# Tuning a minibinder against NHP2-like protein 1

Our target was NHP2-like protein 1: MSFPLTSPRVTSCFPAGGSFLCPCGTGQETTEAGVMTEADVNPKAYPLADAHLTKKLLDLVQQSCNYKQLRKGANEATKTLNRGISEFIVMAADAEPLEIILHLPLLCEDKNVPYVFVRSKQALGRACGVSRPVIACSVTIKEGSQLKQQIQSIQQSIERLLV

And this was the starting minibinder, 82 residues long: QYPNILYASDDELEYYADMFMARAKELAELKRQHPHSEEVRYEASMIAYYAYELLEKAYKFGNKEAKRKFINLLRVITDIVQ

Co-folded model of the target and the binder:
């Protein structure tokens, strides 16, 4: 495995040196006028919510904040996973560098916690009720939560992406 | 200054975690002195890349102490790049 010559940004996959095309398994590739927005998403931001699920996620994040069931920030999300109090994790695919949050999927797998990426840290920040970008947040367990059914529905939706 | 660590063995993981943590603490101080330094942000981002790759190796080897150290390292790096 070679280290990039002078830049941390390689034109290919880190550190394997492959193409920057999104490998969907079916060989999906962009043609001339058909260039789509997904070309800019880091492939390590998996699973990525589509627009419909993103709206549901951000609405639930906002409600979770209102009900004090939300911890904001990558370090806070890490703490909730270590403490075993997380219902699910939402991350932003445009975190720079993305690697500062990629331990969260690994922790979620360890703890059997659903996790998902949304495209925009600005949108996630707005849902969290702050004027700054948020690269990760954790919806926390609360006994008797009014959001229980919505949380369960979201968890099922996330699990369908991971299957 | 960063060796080719992507081939690190299980026995080397904690050494690299300690090495990167020592450098991350220096970068945190440099950020306090120069809050907008692109050099500091660049090096911190490179440490994040290597920390994540070595964390994956720690999972594959089942090295619990290395996992803990790299997760703690990534928490420090997050404060530097944000």
């Amino acid at each position: 495995m070679s280290f990039p010559l002078t830049s941390p940004r390689v034109t290919s996959c880190f550190p394997a040196g492959g193409s920057f095309l999104c490998p969907c398994g079916t060989g999906q590739e962009t043609t001339e006028a058909g260039v789509m927005t997904e070309a800019d998403v880091n492939p390590k931001a998996y699973p990525l919510a589509d627009a419909h699920l993103t709206k549901k996620l951000l609405d639930l994040v906002q409600q979770s904040c209102n009900y004090k069931q939300l911890r904001k920030g990558a370090n806070e999300a890490t703490k909730t996973l270590n403490r075993g109090i997380s219902e699910f994790i939402v991350m932003a695919a445009d975190a720079e560098p993305l690697e500062i949050i990629l331990h969260l999927p690994l922790l979620c797998e360890d703890k059997n916690v659903p996790y998902v990426f949304v495209r925009s840290k600005q949108a996630l920040g707005r849902a969290c009720g702050v004027s700054r970008p948020v690269i990760a947040c954790s919806v926390t367990i609360k006994e008797g939560s009014q959001l229980k059914q919505q949380i369960q529905s979201i968890q099922q939706s996330i699990e369908r992406l991971l299957v | 200054q960063y060796p080719n660590i992507l081939y690190a063995s299980d026995d080397e993981l904690e050494y690299y975690a300690d090495m990167f943590m020592a450098r991350a603490k220096e970068l945190a101080e440099l950020k306090r002195q120069h809050p907008h330094s692109e050099e500091v942000r660049y090096e911190a981002s490179m440490i994040a890349y290597y920390a994540y790759e070595l964390l994956e190796k720690a999972y594959k080897f089942g090295n619990k102490e290395a996992k803990r150290k790299f997760i703690n390292l990534l928490r420090v790096i997050t404060d530097i790049v944000q």

Let's begin with the site. The binder's second and third helices lay against target P97 and a helical stretch carrying E99, I100, L102, H103, L106, L107 and D110, a largely nonpolar surface with acids near either end. Beside it was a more polar patch around target N75 and T78.

Every structure you'll hear about, and every shift in binding, came from computation and was never checked by experiment. Each mutant was compared with the baseline, meaning the best design up to that point, and all changes were made to the binder.

## 1. R75D

When R75D was introduced, the complex was predicted to be tighter. The arginine, on helix 3, had rested against target N75 and T78, with its positive charge close to target K79. Aspartate kept only the N75 contact, so the likely benefit was relief from charge repulsion. This mutant became the baseline.

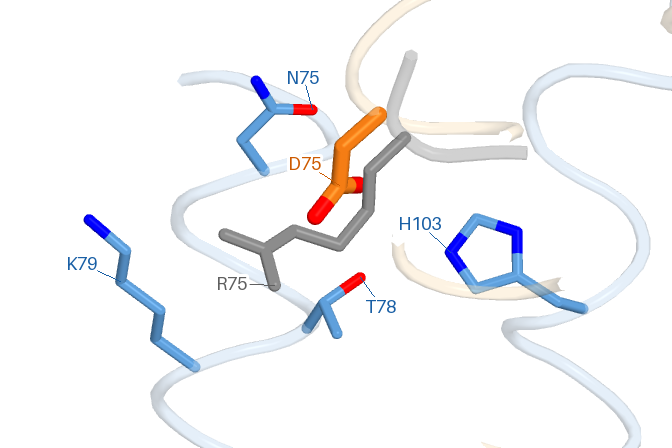
R75D is shown with the old side chain in gray, the new one in orange, and target N75, T78, K79 and H103 in blue. Only one of the repeated predictions is pictured each time, with dashes for its possible hydrogen bonds; the text follows the consensus of the predictions, so the two can differ.

## 2. Y59R

Y59R was computed to be unfavorable for binding, and the baseline stood. This helix 2 tyrosine had lain against target L106 and D110 and hydrogen-bonded to D110. Arginine still reached L106 and formed salt bridges with target E109 and D110, while binder K67 also paired with D110. Why didn't that help? Exposed salt bridges compete with water, and these probably could not replace the ring's fit.

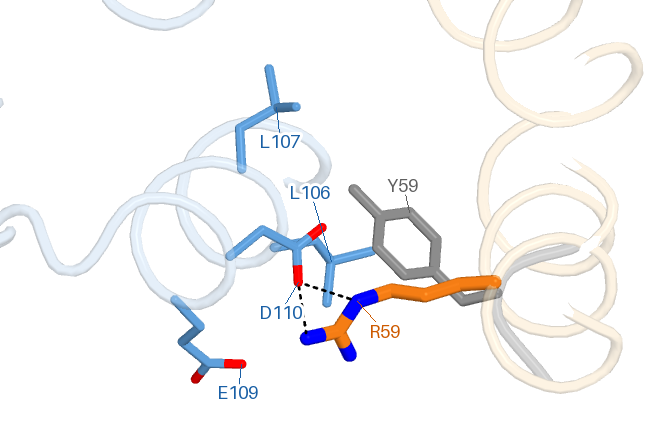
Y59R is shown with target L106, L107, E109 and D110.

## 3. L55Y

Next we looked at L55Y, and the prediction was sharply reduced binding. The helix 2 leucine had nestled against target H103 and L106. Tyrosine found no lasting contact, and the binder took a different pose, suggesting that the ring was too bulky for that space. Leucine stayed.

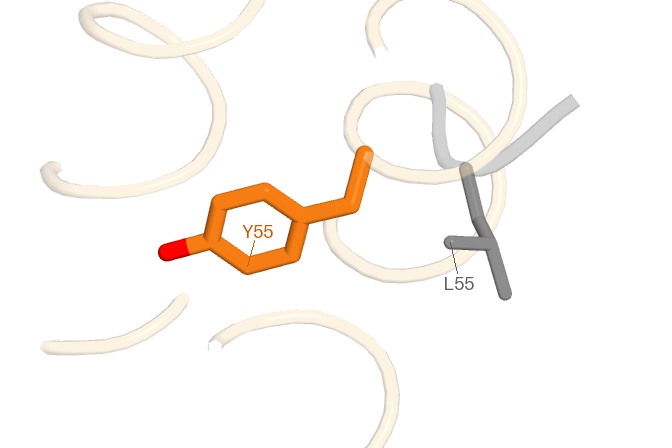
L55Y is shown with the old binder laid onto the new pose, where no target residue is near enough to draw.

## 4. L6E and I77L

The variant with L6E and I77L gained predicted affinity. Binder position 6, in a loop, had no stable target contact before or after. On helix 3, I77 had only grazed target I100, and leucine lost that touch as the pose shifted. These contacts don't explain the gain, and we can't credit either change alone. Both were carried forward.

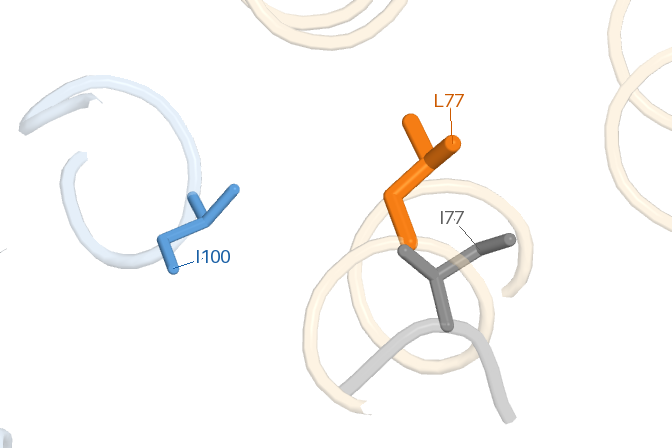
I77L is shown with target I100.

## 5. Y49V

The model said that Y49V strengthened the interface. In the baseline's pose, this helix 2 tyrosine leaned on target F14. With valine the pose shifted, and position 49 met target E99, its partner in the starting design. A compact side chain may have let the helix settle more comfortably there. Y49V joined the baseline.

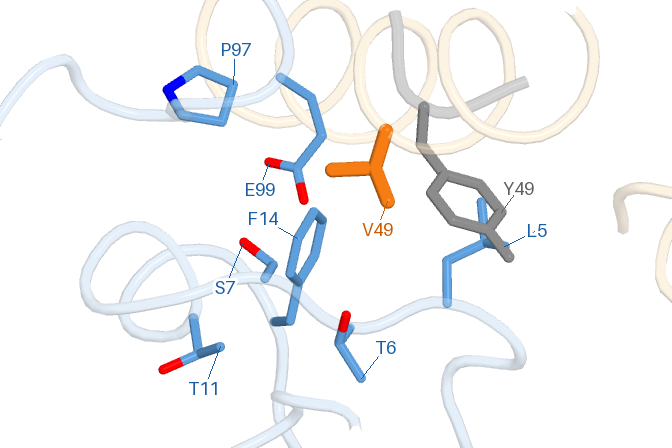
Y49V is shown with target residues including F14, P97 and E99.

## 6. S45D and E53F

When S45D and E53F were introduced together, the modelled complex was far weaker. Both sat on helix 2, where S45 had touched target P97 and E53 had no regular partner in the baseline. The mutant could not be placed reliably, so we had no new contacts to read. An aspartate near target E96 might have been repelled, but the phenylalanine could also have been responsible. Neither was kept.

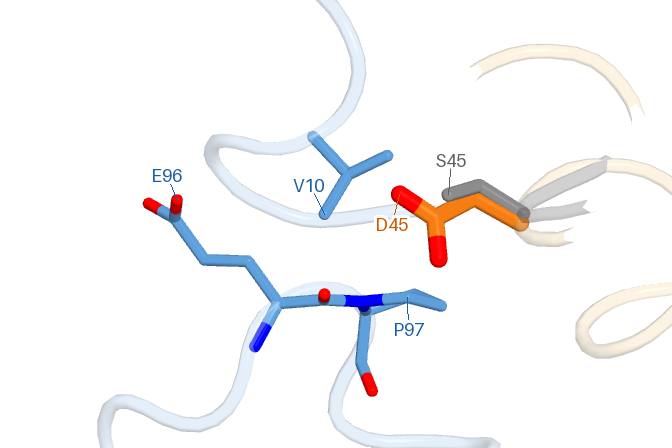
S45D is shown with target V10, E96 and P97, with the mutant laid onto the baseline's pose.

## 7. Y52L and T78L

Pairing Y52L with T78L was predicted to be highly unfavorable for binding. On helix 2, leucine 52 met target E99 and L102, just as tyrosine had. On helix 3, binder position 78 traded target N75 for I100. The pose shifted, and binder Y59 lost its hydrogen bond to target D110. That loss may have contributed, though we can't say which change caused it. The baseline stood.

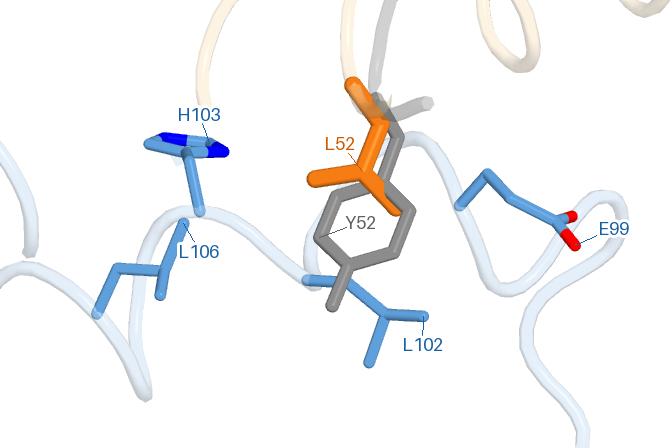
Y52L is shown with target E99, L102, H103 and L106.

## 8. L74F

Then we looked at L74F, and the predicted call was little effect on binding. Both side chains reached from helix 3 to target I100 and H103. The pose shifted, bringing binder A48 against target I100 and binder Y52 against target L106, and adding a backbone hydrogen bond between binder D75 and target N75. Notice that extra contacts need not make a better design. Leucine was retained.

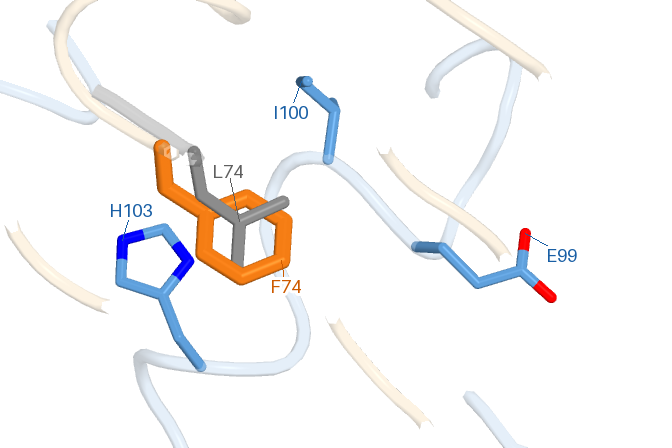
L74F is shown with target E99, I100 and H103.

## 9. Y50L

The Y50L variant roughly kept its predicted affinity. Although position 50 lay on helix 2 among interface residues, neither tyrosine nor leucine engaged the target consistently, which probably explains the indifference. The change was not adopted.

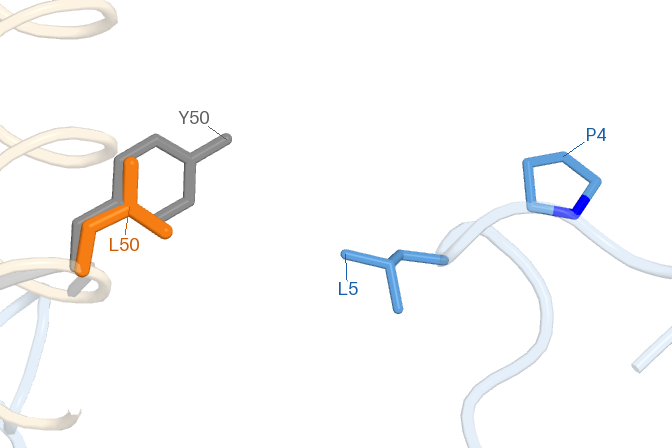
Y50L is shown with target P4 and L5.

## 10. Y59M

According to the model, Y59M greatly weakened the interface. Methionine preserved the contact with target L106 but gave up both the packing and the hydrogen bond with target D110, and the pose shifted. A nonpolar side chain alone was apparently not enough, so tyrosine stayed.

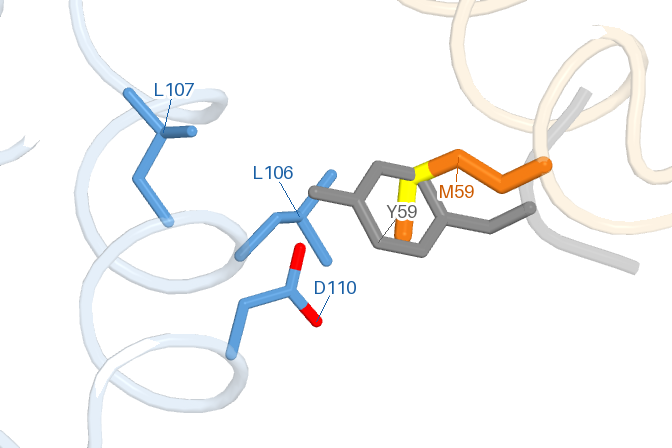
Y59M is shown with target L106, L107 and D110.

## 11. Y52E and L77Y

With Y52E and L77Y introduced, the computed complex was much weaker. The binder adopted another pose. Its position 52 left target E99 and L102 for G73, A74 and I135, hydrogen-bonding to the backbone of target A74 and N75. Binder L77 had brushed target I100 in this baseline, whereas tyrosine held no contact. Glutamate beside target E99 was a plausible source of repulsion, but it was never tested alone. Both changes were dropped.

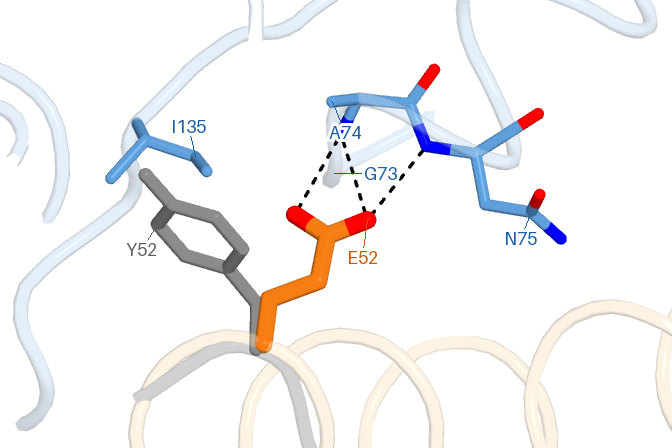
Y52E is shown with target G73, A74, N75 and I135, with the old binder laid onto the new pose.

## 12. Y42S and V49I

Together, Y42S and V49I were about neutral for predicted binding. On helix 2, serine lost the tyrosine's faint touch on target M1, while isoleucine sat against target E99 as valine had. Binder R41 also gained a hydrogen bond to the backbone of target E96. Either branched side chain seemed acceptable at position 49, although offsetting effects were possible. The baseline was unchanged.

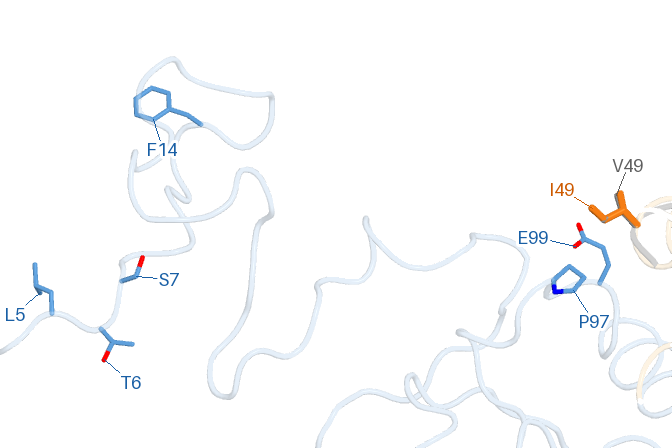
V49I is shown with target residues including F14, P97 and E99.

## 13. Y42E

We then looked at Y42E, which was predicted to do essentially nothing to binding. Glutamate made no persistent contact where tyrosine had skimmed target M1, suggesting that this touch mattered little. Tyrosine remained.

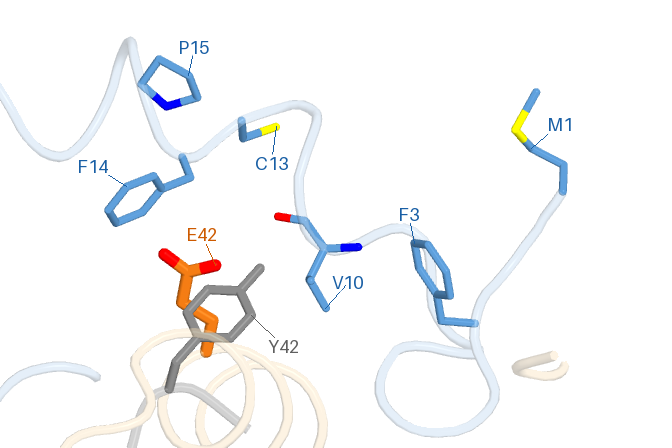
Y42E is shown with target M1, F3, V10, C13, F14 and P15.

## 14. Y59S

The Y59S variant lost predicted affinity and was set aside. Serine has a hydroxyl too, but it was presumably too short, and its position lost hold of target L106 and D110. Binder K67 formed a salt bridge with target D110, as it had with Y59R. That might be why both mutants suffered less than Y59M.

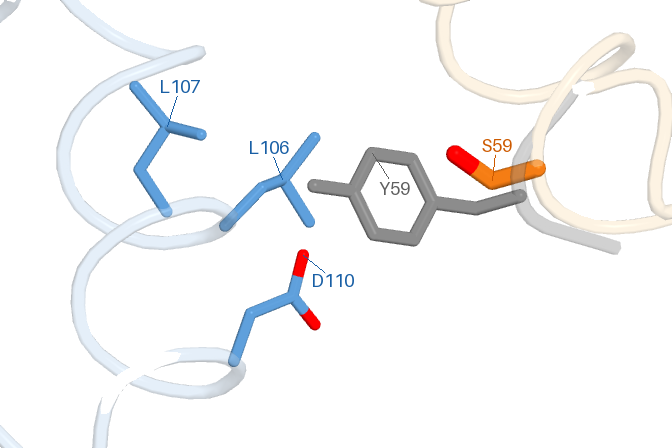
Y59S is shown with target L106, L107 and D110.

## 15. D75S

The model said that D75S left the interface about as strong as before. Aspartate had rested on target N75, and serine, in a shifted pose, hydrogen-bonded to it, including through the backbone. Think back to R75D: since a neutral residue did about as well, that gain probably came from removing arginine more than from adding an acid. Aspartate stayed.

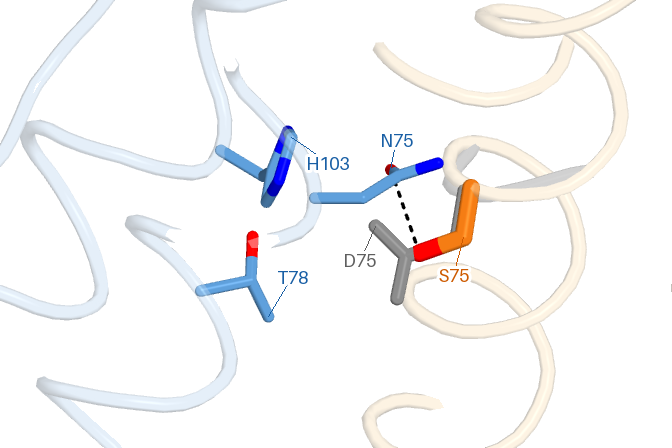
D75S is shown with target N75, T78 and H103.

## 16. I5A

When I5A was introduced, the predicted complex was weaker. Neither side chain at this loop position held on to the target. Elsewhere, binder L74 lost target I100, while binder T78 gained a hydrogen bond to the I100 backbone and binder Q82 met target I135. The effect was presumably indirect, and the contacts don't settle its cause. Isoleucine was kept.

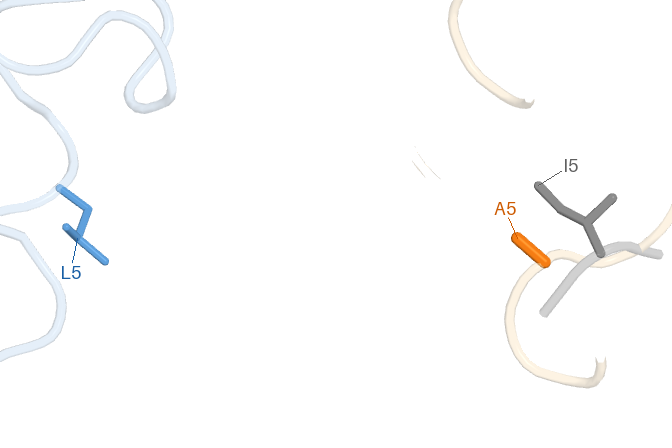
I5A is shown with target L5.

## What this target wants from a binder

The best design combined L6E, Y49V, R75D and I77L: QYPNIEYASDDELEYYADMFMARAKELAELKRQHPHSEEVRYEASMIAVYAYELLEKAYKFGNKEAKRKFINLLDVLTDIVQ

It was predicted to bind far better than the start, with a confidently modelled interface.

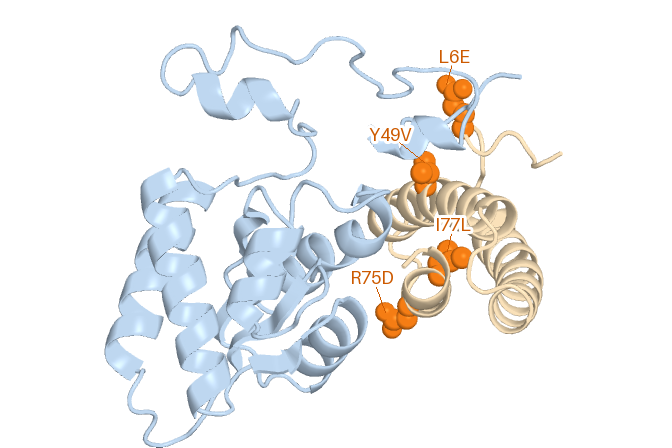
The whole final complex is shown with the target in pale blue, the binder in pale orange, and the side chains that differ from the start as orange spheres.

So what should you take home? On binder helix 2, the predictions favored tyrosine at 59, covering target L106 while hydrogen-bonding to D110, and leucine at 55, against target H103 and L106. At 49 they favored valine against target E99, with isoleucine apparently tolerated. Binder S45 on target P97 and Y52 on target E99 and L102 looked worth preserving, though they were only altered in paired changes.

On helix 3, binder I71, L74 and V81 supplied nonpolar packing across target I100, H103 and L107, and phenylalanine also fitted at 74. Binder D75, T78 and D79 gathered around target N75, and the predictions preferred a small polar or acidic residue at 75. Positions 71, 79 and 81 were never varied, so their roles rested on modelled contacts alone.

Finally, the predictions argued against arginine near target K79, a bulky ring at binder position 55, and every replacement tried for Y59. Binder positions 42 and 50 were forgiving, but trimming I5 was not, so a residue that makes no steady contact with the target may still matter.